A largely nonpolar protein surface poses a problem of shape. Burying hydrocarbon away from water can drive association, but the side chains must fit together, and any polar group buried with them needs a partner. The target here was a MarR family transcriptional regulator from the TACK group of archaea, possibly a single domain of the full protein. Its mostly helical site mixed aliphatic and aromatic side chains with several charged ones.

Target sequence: MSVKLHPYVVFLPVEQKDKILSAIFGSKAGVDVLRFSLKQGIAKNIYQKDLVKSLNYSNKTIIANLQTLTKLGVLTECMEKNEKEGRIIWVKTYQLTDLGKWFALLLAEEKELTEQEKSEILQSLFRTYVKLVKDLAEELNINKKNLEEIFKQEMKSTPQN

The starting minibinder had 63 residues and three helices: DLEERLFSSFERLVEEAENEEEIFLIFLIVILLGKNSKSFPDPEERREFTLRVFRVFFKQAFS

This is the structural model for those sequences.
Amino acid sequence: MSVKLHPYVVFLPVEQKDKILSAIFGSKAGVDVLRFSLKQGIAKNIYQKDLVKSLNYSNKTIIANLQTLTKLGVLTECMEKNEKEGRIIWVKTYQLTDLGKWFALLLAEEKELTEQEKSEILQSLFRTYVKLVKDLAEELNINKKNLEEIFKQEMKSTPQN
Amino acid sequence: DLEERLFSSFERLVEEAENEEEIFLIFLIVILLGKNSKSFPDPEERREFTLRVFRVFFKQAFS
């Protein structure tokens, strides 16, 4: 029996997604970092100073949550070269990983998404699921060619009621 | 530490879930975090975590 993979899962009410992610990250601050990233653009670097300015959390709380999200693989640390008064200064910054971008997009309200964006989210979810199944097959010593044939068959078949 | 917190959150969320779609989302999130977390540098520990989560998911889905 295949696990149902439906766009409905991606568009569960925002409150439910918030509750789930807050519990998993260990705080609401981590979810608010994702919302900040969604608001500014998920491909843009995330700076601690901007989070402290924009969010109602202490600097200590922001730092702790950035560290947790990095350990979880949601963020990755980067060093950015800045020039200030003729000097080179290296500033720590953060970027969403591919996984982190997916989590941030889960927090978007459906009405705020175009049909193209919904299609891109579905494709991203599908890619993530395929990678998960592939990785599990390797760990469980299951023949990936059988899985590939199942996929081809399912994509060609007409849904039955 | 992070592993056990993740698993505890998973169990609680699955127990509290209202529908299958919510359970599947929780499962997917936790599995993907487990595979990407720096807390699982050992491939065998990742395998065992994955199997623990999968067993809970199956038990819930087929109970």

All structures were models, and computation rather than measurement decided whether a replacement strengthened, weakened or maintained binding. Each design was made from the best one so far, called the parent, and compared with it.

## Design 1: L6K

L6K was predicted to impair binding. Leu6, in the binder's first helix, had only grazed target Ile24, and the lysine variant could not be placed on the target with confidence. A charge may have been costly beside this nonpolar patch, but without a reliable model that remained conjecture.

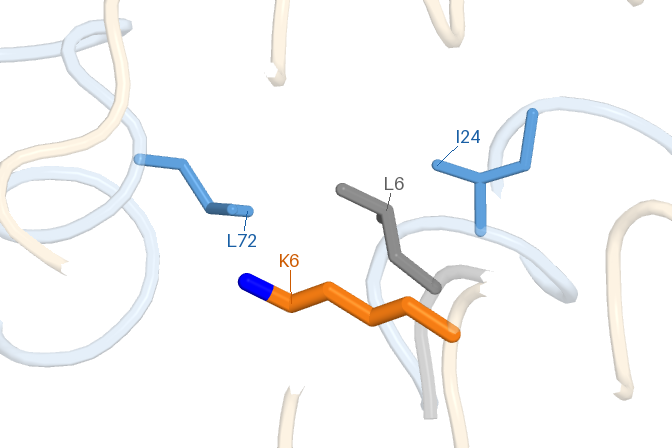
L6K near target Ile24 and Leu72, with the old side chain gray, the new one orange and target residues blue. Throughout, dashed lines are the polar contacts of just the one model drawn; the text follows the consensus of the predictions, so the two can differ.

## Design 2: L13F

L13F underperformed in silico. Further along the first helix, Leu13 had nestled against target Ile20, Ala23 and Ile24, whereas phenylalanine gave no dependable model of the complex. Both residues are hydrophobic, so the larger, rigid ring was the likely difficulty. The parent was retained.

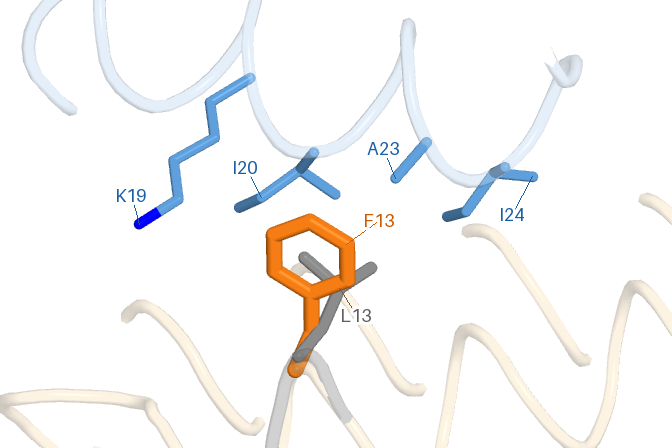
L13F beside target Ile20, Ala23 and Ile24.

## Design 3: L32Y

L32Y was computed to be unfavorable and was dropped. Leu32, in the second helix, lay against target Leu99 and Thr128. Tyrosine kept both contacts and reached Trp102 as well. Touching more of the target was evidently not enough, perhaps because the ring crowded the site or its hydroxyl lacked a partner.

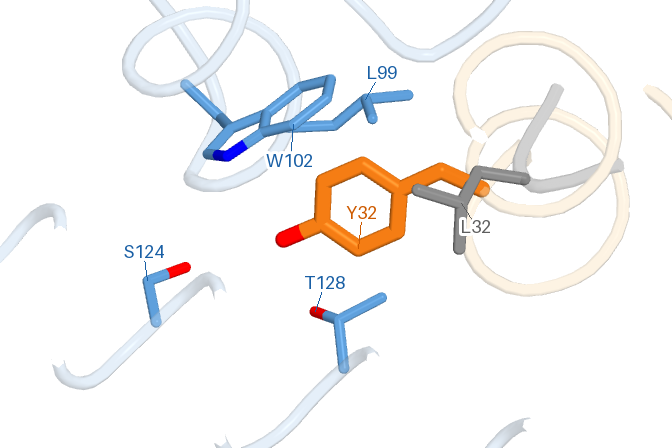
L32Y among target Leu99, Trp102 and Thr128.

## Design 4: R5Y

R5Y left predicted binding about the same. Arg5 of the first helix had brushed target Phe25 and Thr68. Tyrosine rested on Ile24 and hydrogen-bonded to the target backbone at Ala23, Ile24 and Gly26, while binder Leu13 lost contact with target Ile20. Gain and loss may have cancelled, and arginine stayed.

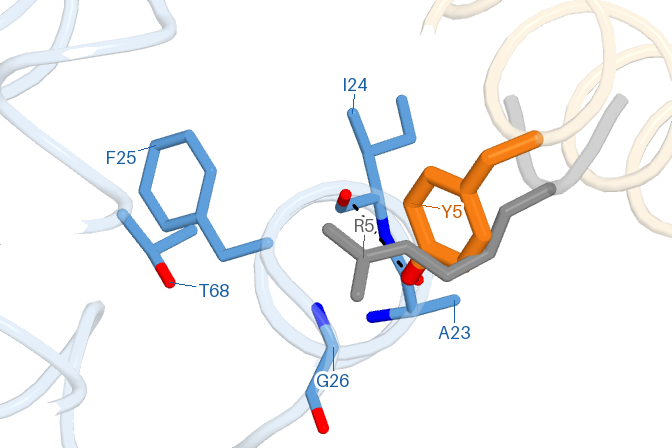
R5Y near target Ala23, Ile24, Phe25 and Gly26.

## Design 5: L28E

With L28E, the binder underperformed its parent in silico. Leu28, in the second helix, had lightly touched target Trp102, Leu125 and Leu132, and glutamate made equally faint contact with Leu125 and Tyr129. The carboxylate probably gave up water in these nonpolar surroundings without finding a compensating charge.

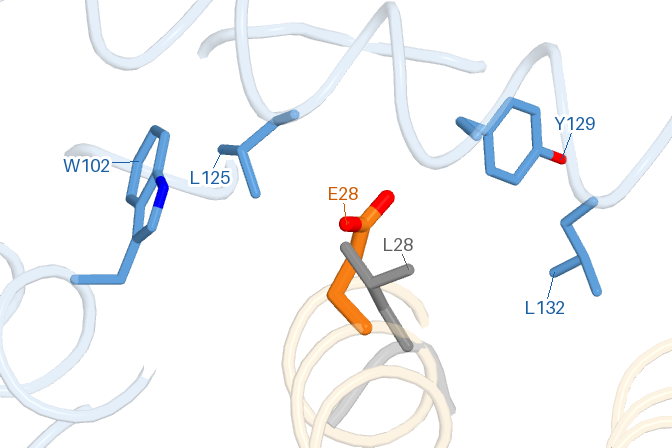
L28E amid target Trp102, Leu125, Tyr129 and Leu132.

## Design 6: I31Y

I31Y was predicted to improve binding. Ile31 of the second helix had leaned on target Leu132. Tyrosine preserved that contact and added a hydrogen bond to Asp135, suggesting that a ring tipped with a hydroxyl suited this boundary between nonpolar and charged surface. Binder Phe27 and Val30 also settled onto target Leu132 and Ile24, respectively, although binder Leu13 let go of Ile20. This design became the parent.

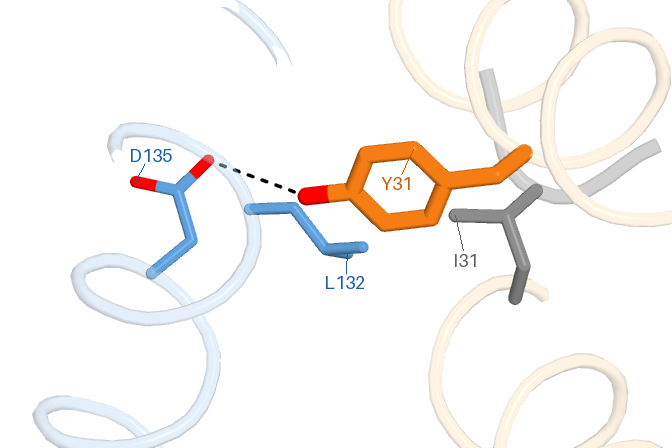
I31Y beside target Leu132 and Asp135.

## Design 7: L33I

L33I outperformed the new parent in silico and was carried forward. In that parent, Leu33 of the second helix contacted target Phe103. Isoleucine engaged both Phe103 and Leu72, and binder Leu13 regained target Ile20. Since leucine and isoleucine are isomers, the benefit plausibly came from shape, with a branch nearer the backbone fitting this patch better.

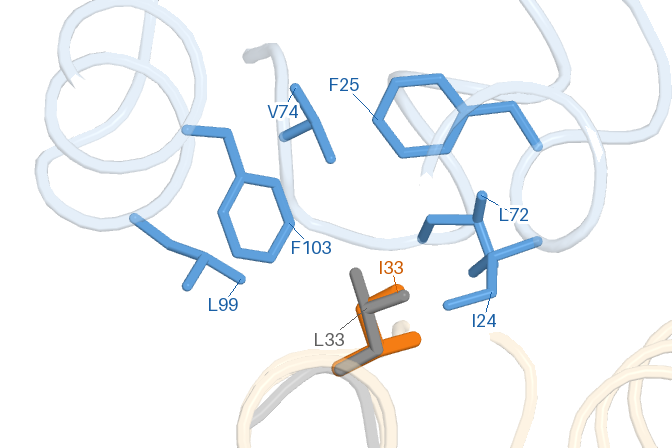
L33I among target Ile24, Leu72, Leu99 and Phe103.

## Design 8: Y31V

Y31V was computed to be unfavorable, so Tyr31 remained. Valine still touched target Leu132 but lost the packing and hydrogen bond with Asp135. Elsewhere, binder Glu21 left target His6 and Leu12, and binder Phe24 left Val9. Tyrosine had now fared better than both isoleucine and valine, supporting the inference that reaching Asp135 mattered.

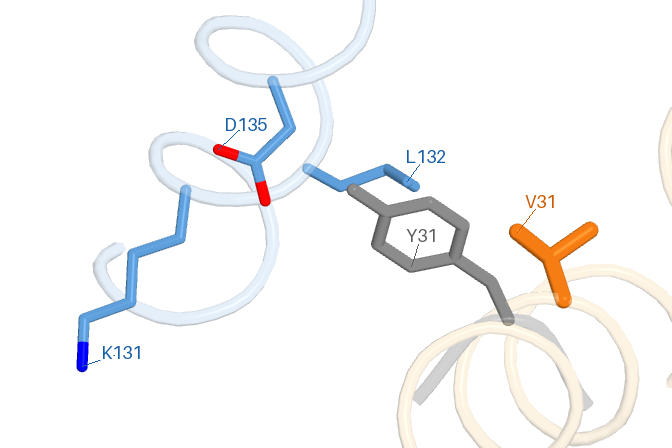
Y31V near target Lys131, Leu132 and Asp135.

## Design 9: R5E

The charge reversal R5E was predicted to impair binding. Neither arginine in this parent nor glutamate held a persistent contact with the target, and the only gain was between binder Phe57 and target Leu5. The contacts did not explain the result. Since neutral tyrosine had been tolerated, the added negative charge was a more plausible cause than the missing positive one.

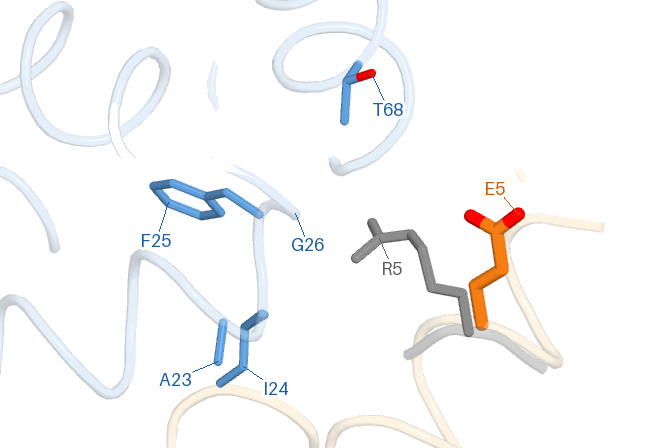
R5E near target Ile24, Phe25 and Thr68.

## Design 10: F24H

F24H was computed to be roughly neutral and was not adopted. Phe24, early in the second helix, had packed against target Leu5, Val9 and Tyr129, while the more polar histidine made no lasting contact. Binder Glu21 and Ala61 also lost target His6 and Val3, respectively. Apparently these contacts contributed little.

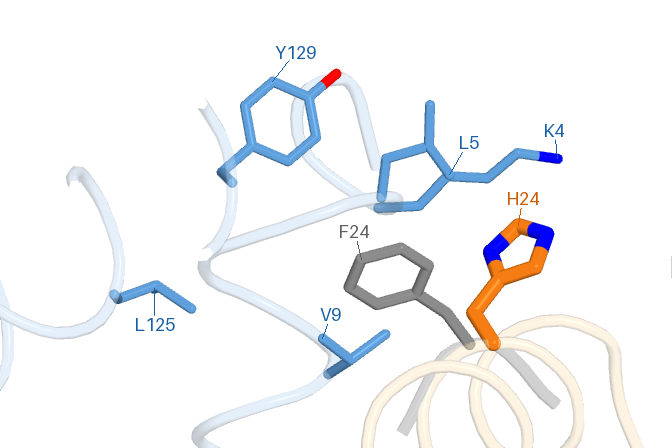
F24H near target Leu5, Val9 and Tyr129.

## Design 11: L2A

L2A underperformed in silico. Near the binder's amino terminus, Leu2 had covered target Lys71 and Leu72. Alanine's methyl group kept neither contact, and binder Ala61 lost target Val3 too. Leucine's longer side chain probably provided useful nonpolar burial, and it was kept.

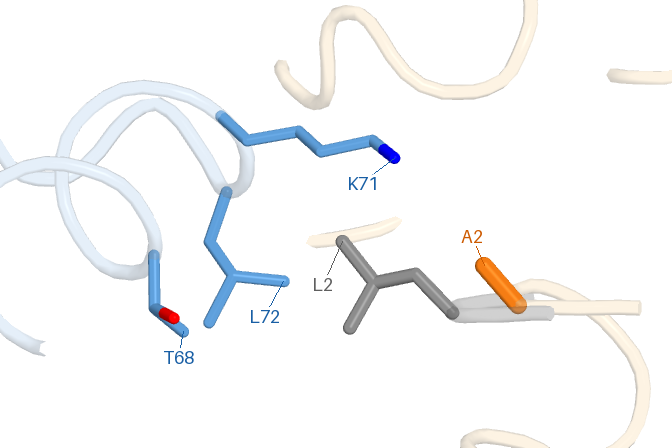
L2A beside target Thr68, Lys71 and Leu72.

## Design 12: I33Y

I33Y was predicted to impair binding severely. Ile33 had fitted against target Leu72 and Phe103, but with tyrosine no trustworthy binding arrangement emerged. A site sensitive to the difference between leucine and isoleucine probably had no room for a large ring with a polar tip.

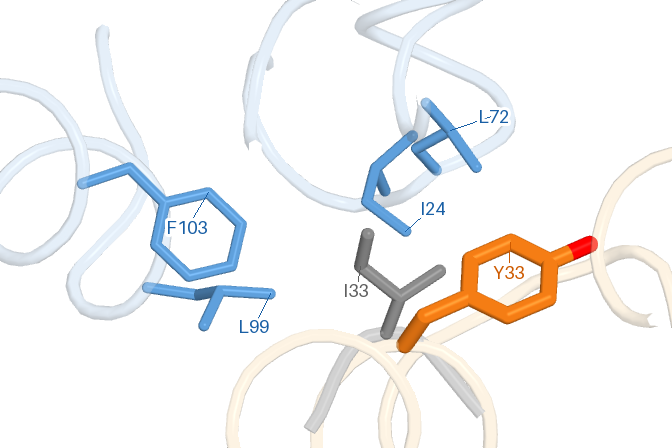
I33Y among target Ile24, Leu72, Leu99 and Phe103.

## Design 13: S39I

S39I was computed to be favorable and gave the next parent. Ser39, in the loop after the second helix, had scarcely reached target Lys71, whereas isoleucine packed against it. Lysine carries a hydrocarbon stretch beneath its charge, which can serve as a nonpolar partner. That contact seemingly outweighed the loss of binder Ser37's hydrogen bond to the Lys71 backbone and of binder Glu21's contact with target Leu12.

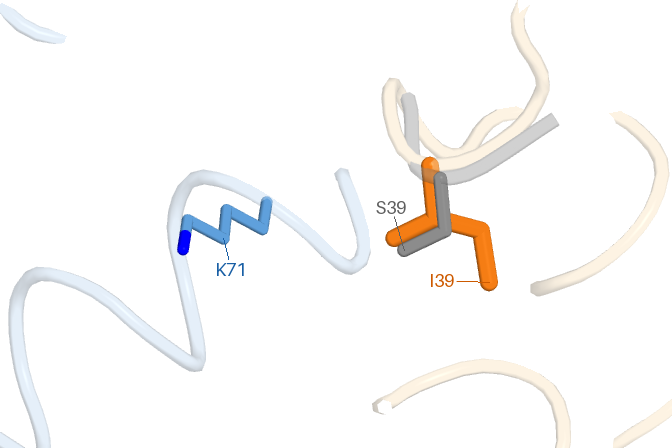
S39I beside target Lys71.

## Design 14: F27Y

F27Y performed on a par with the parent in silico. Either ring at this second-helix position rested on target Leu132, and the added hydroxyl found no hydrogen-bond partner on the target. A new contact between binder Arg47 and target Glu139 brought no clear benefit, so phenylalanine stayed.

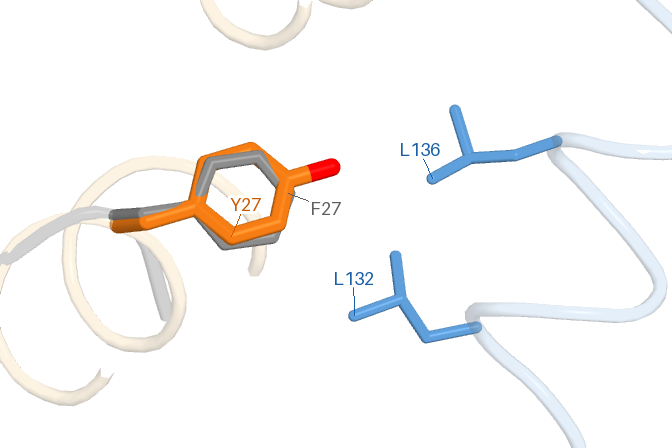
F27Y near target Leu132 and Leu136.

## Design 15: F58L

Predicted binding was essentially unchanged by F58L. Phe58, in the third helix, had touched target Leu136, and the smaller leucine held no regular contact. Binder Phe54 picked up target Leu140, which may have compensated. The replacement was not kept.

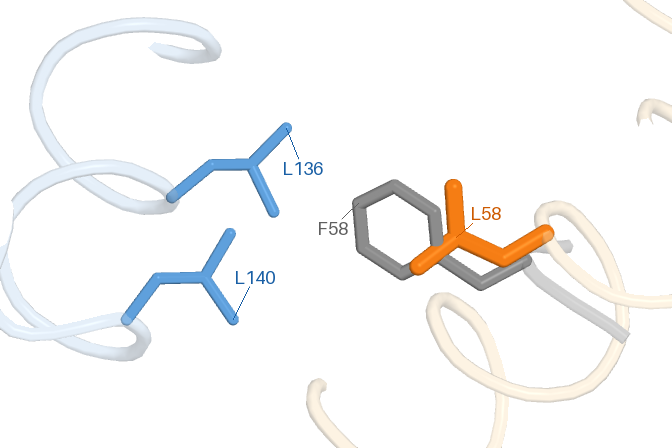
F58L near target Leu136 and Leu140.

## Design 16: S9R

S9R was computed to be neutral, leaving the parent in place. Ser9 of the first helix had hydrogen-bonded to the backbone of target Ala23. Arginine bonded to the backbone of Ile24 instead and also lay against that residue. One backbone interaction apparently substituted for the other.

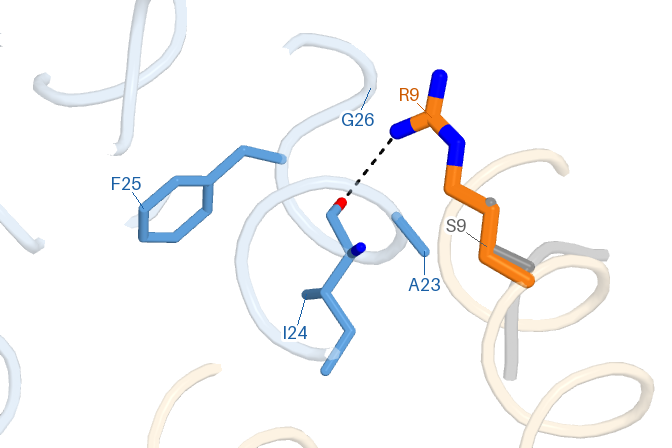
S9R beside target Ala23 and Ile24.

## Design 17: E21D

E21D was predicted to preserve binding and was not adopted. Glu21, at the start of the second helix, had contacted target Phe11, while the shorter aspartate only skimmed Tyr8, Val9 and Leu12. Glutamate's partners had shifted from model to model, consistent with a loosely held edge of the interface.

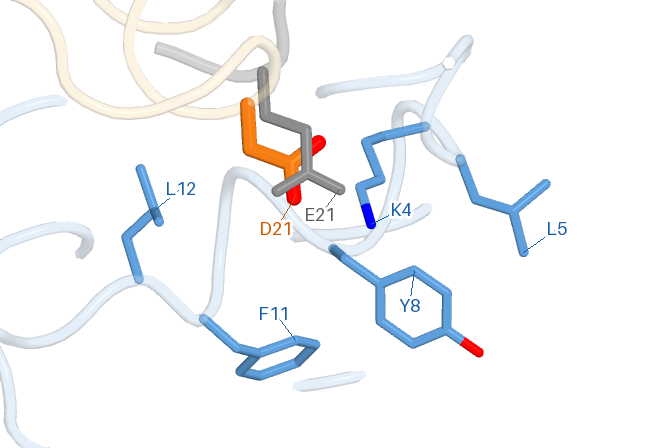
E21D near target Tyr8, Phe11 and Leu12.

## Design 18: I26A

I26A roughly matched the parent in silico. Ile26 of the second helix had pressed against target Ile20, whereas alanine only grazed Ile20 and Ile24. Binder Glu21, Glu22 and Leu25 gained contacts with target Leu12, Ile20 and Val9, respectively, perhaps offsetting the lost bulk. Isoleucine was retained.

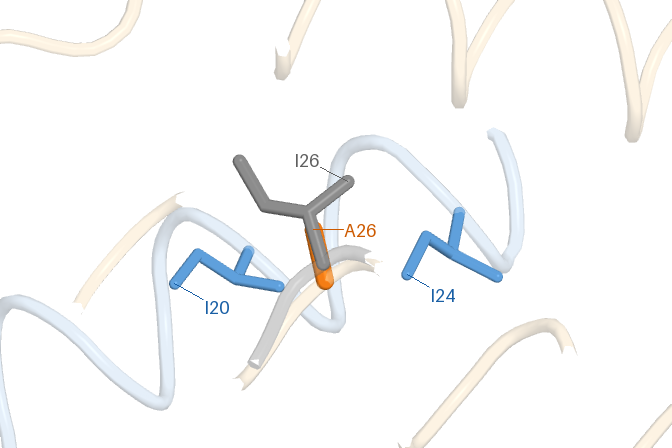
I26A beside target Ile20 and Ile24.

## Design 19: K38E

K38E made no appreciable difference to predicted binding and was not kept. At this loop position, lysine and glutamate both packed on target Lys71 and formed a backbone-to-backbone hydrogen bond with it. Such a bond needs no particular side-chain charge, which may explain why the reversal was tolerated.

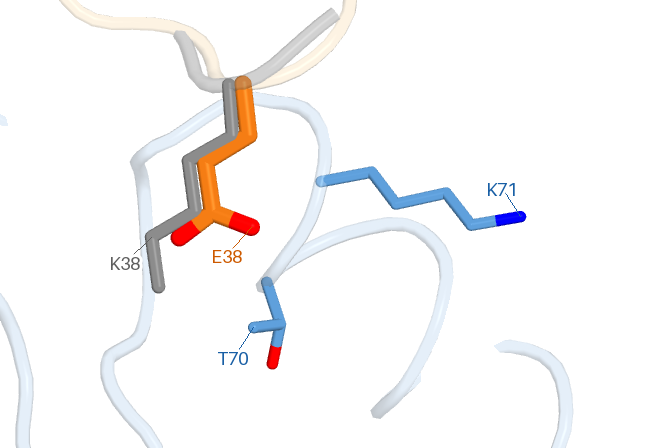
K38E near target Thr70 and Lys71.

## The resulting binder

The best design overall was Design 13, carrying I31Y+L33I+S39I. It far outperformed the starting binder in silico, and its interface was modelled with confidence.

Final sequence: DLEERLFSSFERLVEEAENEEEIFLIFLIVYLIGKNSKIFPDPEERREFTLRVFRVFFKQAFS

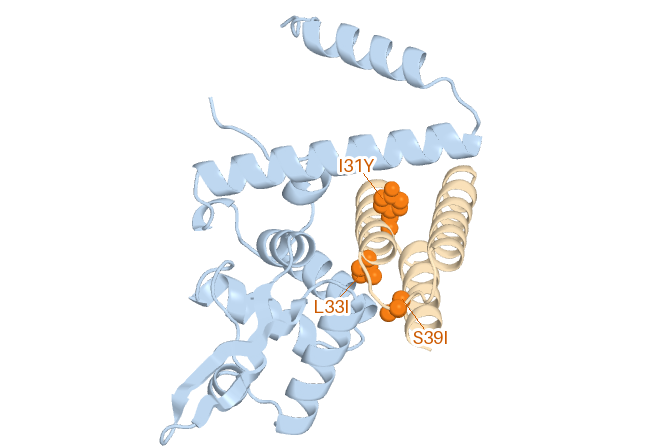
The final complex, with the target pale blue, the binder pale orange and side chains differing from the start as orange spheres.

## What the target asked of a binder

The predictions favored an aliphatic core centered on the binder's second helix. Ile33 suited target Leu72 and Phe103, while Leu28 and Leu32 covered the region around target Trp102 and Thr128. Leu25 and Ile29 also packed in the final interface but were never varied. In the first helix, leucine was preferred at position 2, against target Lys71 and Leu72, and at position 13, against target Ile20, Ala23 and Ile24.

Where nonpolar surface met charge, the models favored side chains matched to the local chemistry. Binder Tyr31 covered target Leu132 while hydrogen-bonding to Asp135, and binder Ile39 packed against target Lys71. Binder positions 9, 21, 24, 26, 27, 38 and 58 each tolerated the one alternative tried.

The predictions argued against the aromatic rings tried at binder positions 13, 32 and especially 33, against lysine at 6 and glutamate at 5 or 28, and against shrinking Leu2 or Tyr31. Added contacts alone did not ensure better predicted binding, which appeared to depend on matching each side chain's shape and polarity to its surroundings.